Side-chain swaps in a nanobody designed against FliT

The target was the protein FliT from Marinimicrobium, or possibly one domain of it. Its site was a helical surface rich in acidic residues, with some exposed leucines and arginines.

Target sequence: MSDTDTLKPLRQFHAFTEALLELARANEWQAFEAKAAERERLIEAINDNQFLIRVAEAGLADSMREEIADIQTLNDEITHLAEATKADIAAQLKQQNHQDKAIKAYKP

Starting nanobody: DVQLQESGGGLVQAGGSLRLSCAASGSVDSFQAMGWWRQAPGKEREFVARILISRLTRLADSVKGRFTISIDSAENTLALQMNRLKPEDTAVYYCFARDDDTYWGQGTQVTVSS

A model of the two together, with the target as the first chain:
């Protein structure tokens, strides 16, 4: 199984997070909310124990940690922009980021 | 499928500067992340810096304030500006790019003499 196949849910979550940042920068908050809902559906896949076991068995734990750090950098900037403009959206983002247990557990 | 080639390494005195470049066969503007790792003899590879498609950056604590990472879209290259170089910066520097896969360059030697 390739690194791409093994890390797919994380790579998708990362790509959605980049899209969220671009929408936040453009003040496109309705589109942002729709995209955030799409990203949220990936949380279960990333927190899945079988996914985490497959990543560890493939020797990809360090790669996952680095990508989680990238995602957290993005989330911090998105939250900053939302707090400046949309306090209720910022509260929802903080709750969603807290629900990403696998991502938070691998924080460097 | 994506080819990366580093350049700009060499021998430099402590306190000097070098600029590394990484040429990519794919568009540097389309990767989720690009960056640099380094490996000194007898040591594990260590993270140096990366830049995201959003242009947010992260640098290792050991190089913050001395190194700058950037993308030159016109030249289609990733760059690492290394200032105030120290002997402990001596290593082979590897460029990486990440989209669905991770691609690595062959490495370029940086040697900082005291």
């Amino acid at each position: 199984m390739s690194d791409t196949d093994t890390l797919k849910p994380l790579r998708q979550f990362h790509a959605f997070t980049e899209a969220l940042l671009e929408l936040a920068r453009a003040n496109e908050w309705q589109a942002f909310e729709a995209k955030a809902a799409e990203r949220e559906r990936l949380i279960e896949a990333i927190n899945d124990n079988q996914f985490l076991i497959r990543v560890a068995e493939a020797g990809l734990a360090d790669s996952m940690r680095e990508e989680i750090a990238d995602i957290q950098t993005l989330n911090d900037e998105i939250t900053h922009l939302a707090e400046a403009t949309k306090a209720d959206i910022a509260a929802q983002l903080k709750q969603q980021n807290h629900q990403d247990k696998a991502i938070k557990a691998y924080k460097p | 499928d994506v080819q990366l080639q580093e350049s700009g390494g060499g021998l430099v005195q402590a306190g000097g500067s070098l600029r590394l470049s990484c040429a990519a066969s794919g568009s540097v503007d389309s990767f989720q992340a690009m960056g640099w790792w380094r490996q000194a003899p007898g040591k594990e590879r260590e993270f140096v810096a990366r830049i995201l498609i959003s242009r947010l950056t992260r640098l290792a604590d050991s190089v913050k304030g001395r190194f700058t990472i950037s993308i030159d879209s016109a030249e289609n290259t990733l760059a690492l500006q290394m200032n105030r170089l120290k002997p402990e910066d001596t290593a082979v520097y590897y460029c990486f790019a990440r989209d669905d896969d991770t691609y690595w360059g062959q490495g370029t030697q940086v040697t900082v003499s005291s």

Residues were numbered sequentially along each chain, without an antibody scheme. All structures, and all verdicts on whether a swap changed binding, came from computation rather than measurement. Each mutant was built from and compared with the template, meaning the best design so far.

S54V, in CDR2, was predicted to be harmful. The serine had hydrogen-bonded to target E18 and, through a backbone bond, to target R25. The mutant could not be placed reliably on FliT, possibly because valine lacks the hydroxyl that suited E18.

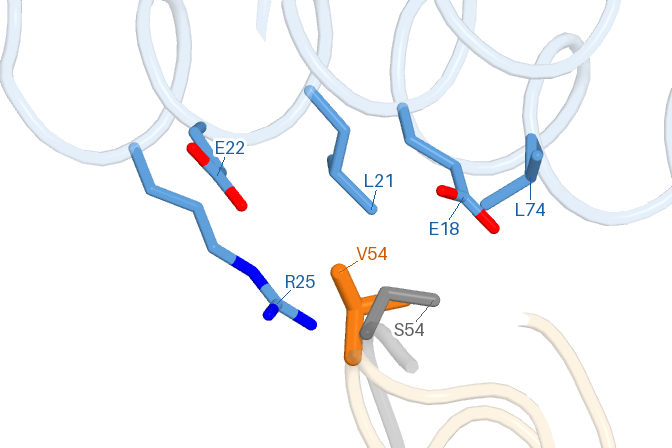
S54V near target E18 and R25, with the old side chain gray, the new one orange and target residues blue. Each close-up shows one of several predicted models, with close polar atoms joined by dashes; a bond that most other predictions lack is treated as absent in the text.

T102S, in CDR3, was predicted to be helpful and became the template. The threonine had made no consistent target contact, and the serine, smaller by a methyl group, only grazed target R11. So faint a contact did not explain the gain.

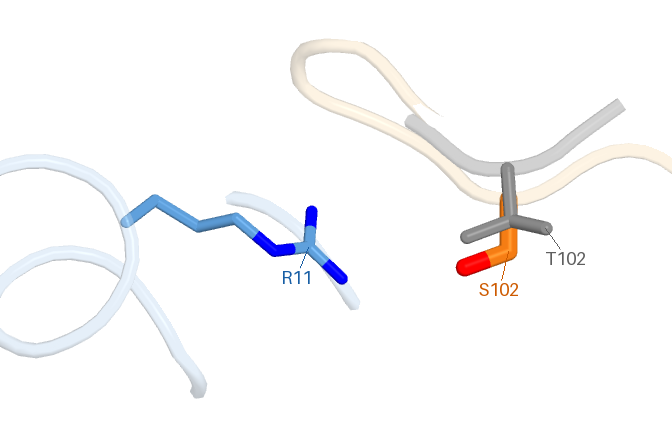
T102S beside target R11.

Q32W, in CDR1, was computed to be unfavorable. The glutamine had lain lightly against target H14, A15 and E18, whereas the mutant had no dependable binding mode. A rigid indole may have been too bulky for this largely polar spot.

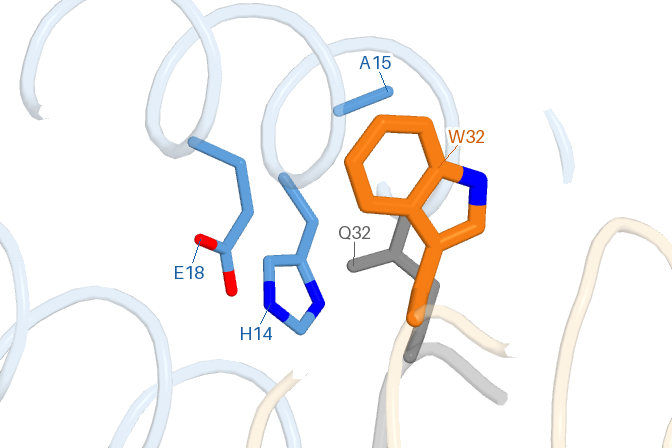
Q32W with target H14, A15 and E18.

The CDR2 swap R50N was expected to enhance affinity and was carried forward. The arginine had formed salt bridges with target E66 and D70, while the asparagine hydrogen-bonded to D70. Elsewhere, binder W37 gained packing against target D62, binder F47 against target E66, and binder R58 bonded to the E66 backbone. The shorter side chain may have let its neighbors settle closer.

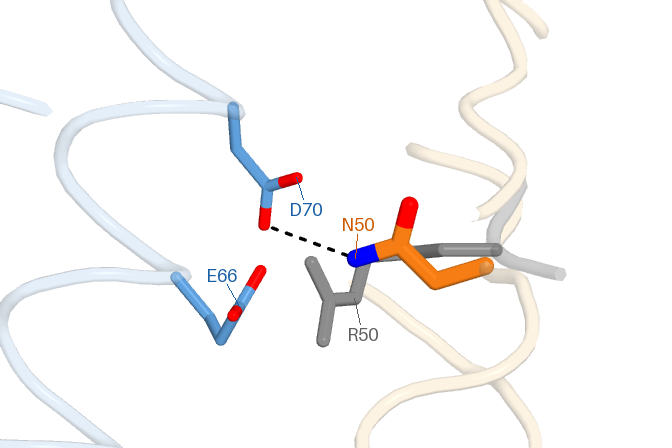
R50N facing target E66 and D70.

T57D, also in CDR2, was predicted to be strongly deleterious. The threonine had only brushed target T73, yet the mutant yielded no trustworthy complex. Lost contacts could hardly account for this, but added negative charge near an acidic surface might.

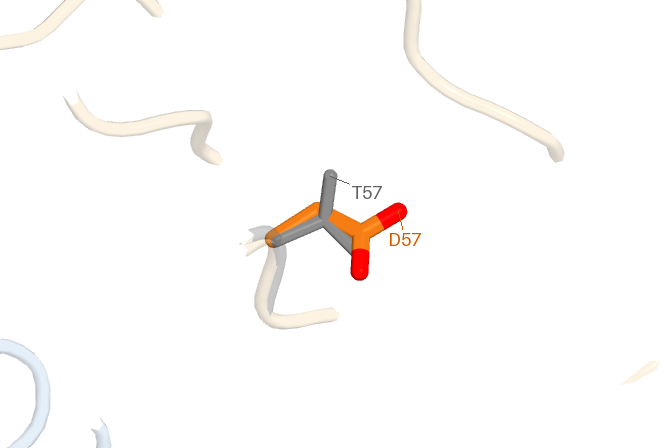
T57D superposed on the template's pose, with no target residue close enough to draw.

In CDR3, R98Y was expected to reduce affinity sharply. Despite lying against the like-charged target R11, the arginine had made salt bridges with target E67 and D70. Tyrosine could not supply that charge pairing, a likely reason the mutant's position became uncertain.

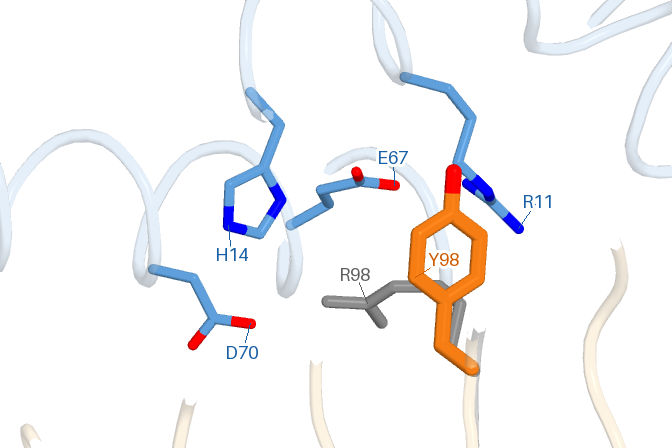
R98Y superposed on the template's pose, near target R11, E67 and D70.

L56W/D100S/S102Q was computed to be highly unfavorable. In the template, binder L56 had packed against target T73, L74 and E77, binder D100 had made a backbone hydrogen bond with target T4, and binder S102 now bonded to target R11. No convincing complex remained. Crowding by tryptophan was plausible, but no swap was tested alone.

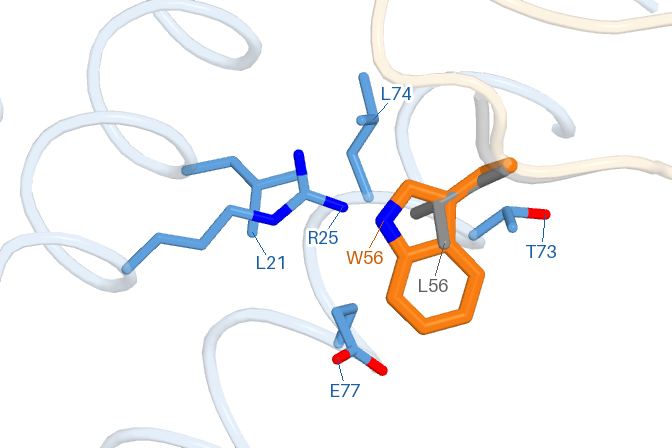
L56W superposed on the template's pose, near target T73, L74 and E77.

S54L was predicted to be very harmful. Like valine, leucine removed the hydroxyl from the position that had bonded to target E18 and R25, and the binding mode was again unresolved. A larger nonpolar group apparently fitted poorly between these charged residues.

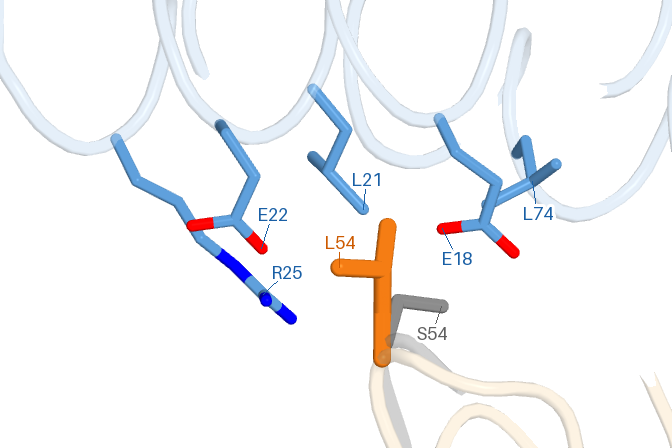
S54L superposed on the template's pose, near target E18 and R25.

For N50D, a large reduction in affinity was expected. The asparagine had hydrogen-bonded to target D70, and the mutant could not be docked with certainty. Aspartate has almost the same shape, so the likely cause was replacing a hydrogen-bond donor with a carboxylate that repelled D70.

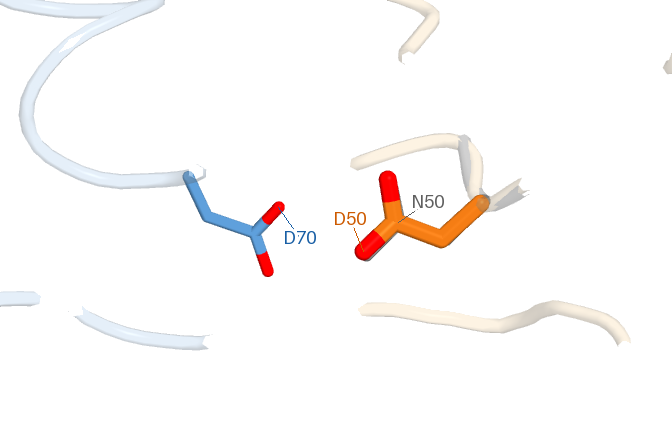
N50D superposed on the template's pose, beside target D70.

The CDR2 mutant I53N/S54D/R58G was predicted to be severely deleterious, and no reliable complex emerged. Binder I53 had packed against target E18, S54 had bonded to target E18 and R25, and R58 had paired with target E66 and D70 while resting on A69. Placing an acid near E18 and removing the arginine could both have hurt, though their effects were not separated.

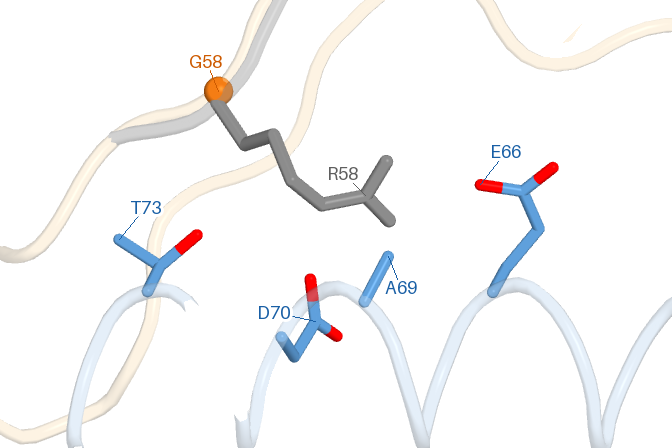
R58G superposed on the template's pose, near target E66, A69 and D70.

A33S/L56V/D101R, spanning all three CDRs, was computed to be highly favorable and became the template. Binder position 33, previously without a lasting contact, now just reached target D70. V56 kept the leucine's packing on target L74 but not on T73 or E77. R101 lost the aspartate's hydrogen bond to target T4 and found no regular partner. The contacts of binder W37 with target D62 and binder S102 with target R11 also disappeared. These changes did not explain the gain. A more positive binder may have suited the acidic target, but no single swap could be credited.

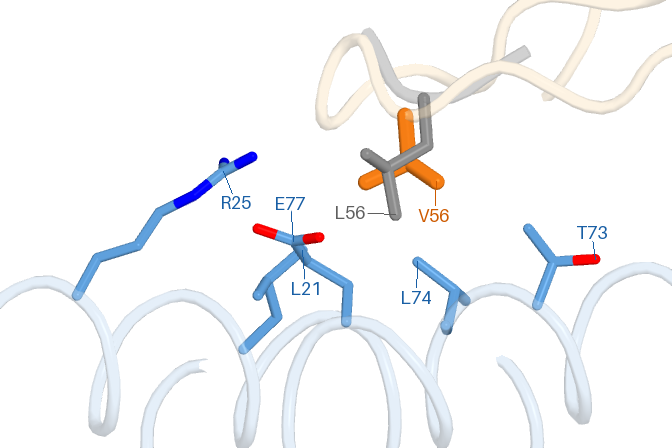
L56V with target T73, L74 and E77.

S33R was expected to reduce affinity greatly. Where the serine had scarcely met target D70, the arginine formed salt bridges with target E67 and D70. These attractive contacts left the loss unexplained, although the long side chain may have competed with binder R98 or crowded the interface.

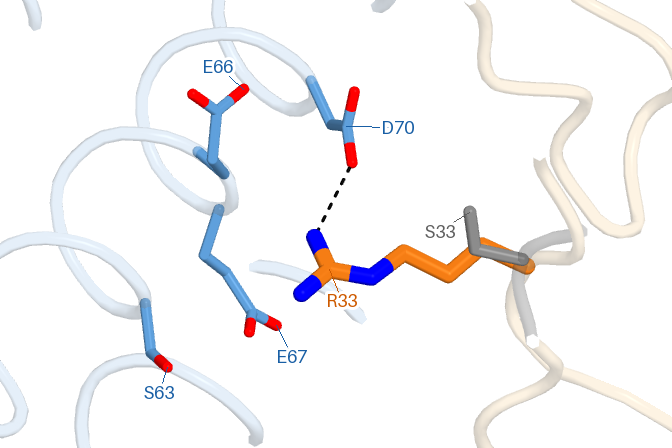
S33R with target E66, E67 and D70.

Q32P/N50H/D100S was predicted to be very harmful, and the nanobody adopted a different pose. Binder Q32 had by now been hydrogen-bonding to target E18, binder N50 to target D70, and binder D100 had skimmed target D3, T4 and R11. In the mutant, P32 lay against the target's L52 and I53, S100 grazed the target's I53, and H50 had no persistent partner. Losing the polar anchors may have released the original site, but the responsible swap was not identified.

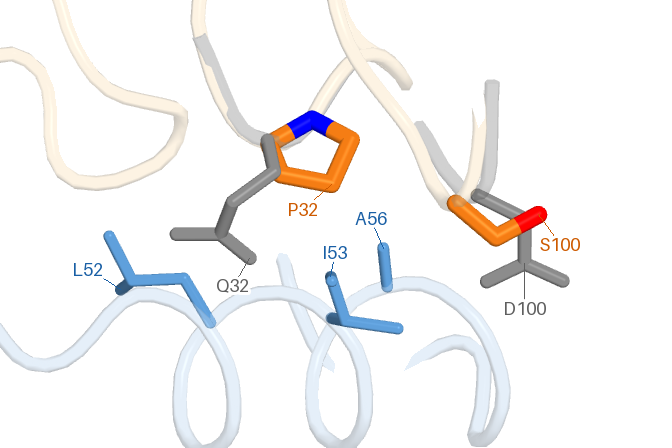
Q32P and D100S near target L52, I53 and A56, with the old binder superposed on the new pose.

L52H/I53W/R58N was computed to be strongly unfavorable and gave no credible binding mode. Binder L52 had packed against target D70 and L74, binder I53 against target E18, and binder R58 had made salt bridges with target E66 and D70. Aliphatic packing and charge pairing were altered together, so either could have mattered.

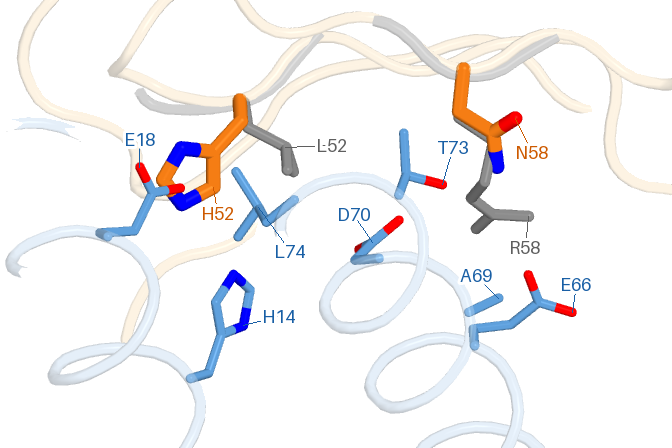
R58N and L52H superposed on the template's pose, near target E66, D70 and L74.

S33F/D100E/S102N was predicted to be markedly deleterious, leaving the nanobody's placement uncertain. The replaced residues had made only glancing contacts: S33 with target D70, D100 with target D3, T4 and R11, and S102 with target D3. Together with S33R, this hinted at limited room at binder position 33, although the CDR3 swaps may have contributed.

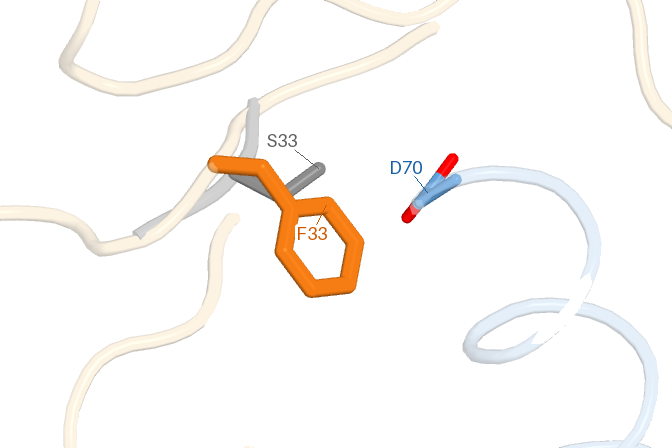
S33F superposed on the template's pose, beside target D70.

S54F was expected to reduce affinity substantially. The serine's bonds to target E18 and R25 again gave way to an ill-defined complex. The aromatic ring followed the pattern of valine and leucine, suggesting that this position called for a small polar side chain.

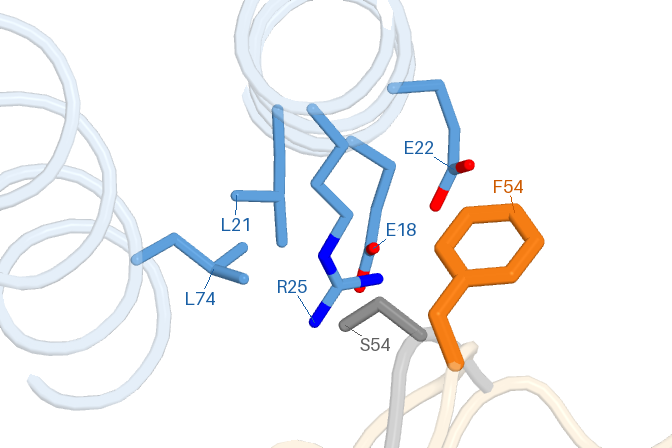
S54F superposed on the template's pose, near target E18 and R25.

R58Y was computed to be very unfavorable. The arginine had paired with target E66 and D70 and rested on A69 and T73, whereas the tyrosine packed against target T73 and D76 in a shifted pose. Binder S33 gained a hydrogen bond to target D70, binder R45 a backbone bond with target R65, and binder F47 packing on target A69. However, binder I53 and S54 lost their hold on target E18, and S54 on R25. The arginine therefore seemed to keep all of CDR2 in register.

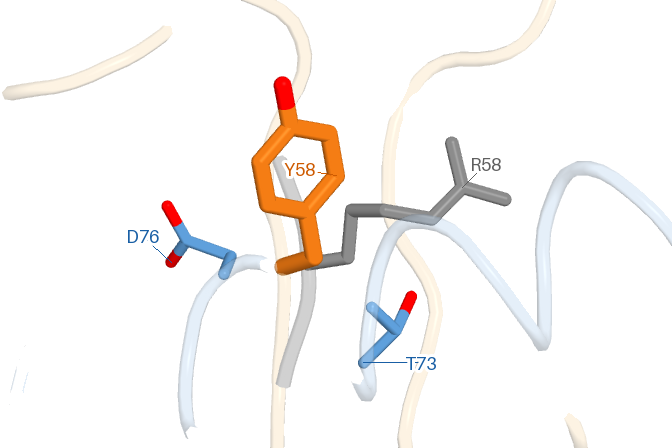
R58Y near target T73 and D76, with the old binder superposed on the new pose.

The best design overall carried A33S/R50N/L56V/D101R/T102S. It was predicted to bind far better than the starting nanobody, with a confidently modelled interface.

Final nanobody: DVQLQESGGGLVQAGGSLRLSCAASGSVDSFQSMGWWRQAPGKEREFVANILISRVTRLADSVKGRFTISIDSAENTLALQMNRLKPEDTAVYYCFARDDRSYWGQGTQVTVSS

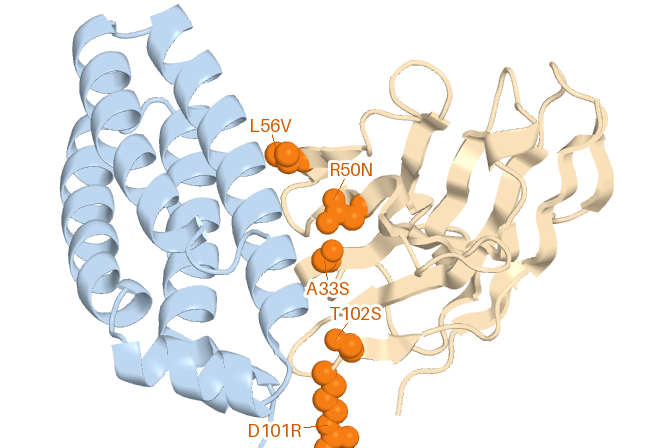
The final complex, with the target pale blue, the binder pale orange and side chains that differ from the start as orange spheres.

Against FliT, the predictions favored a binder that met the acidic patch of target E66, E67 and D70 with arginines at binder positions 58 and 98 and a neutral hydrogen-bond donor, asparagine, at 50. Target E18 was best served by binder Q32 and S54, the latter also reaching target R25. Packing came from binder L52 and V56 on target L74, binder I53 on target E18 and binder W37 on target E66, though these were not tested singly. The predictions disfavored acids at binder positions 50 and 57, nonpolar residues at 54, large side chains at 32 and 33, and tyrosine in place of either anchoring arginine. Extra salt bridges were not enough in themselves, since smaller polar residues were preferred to arginine at both 33 and 50.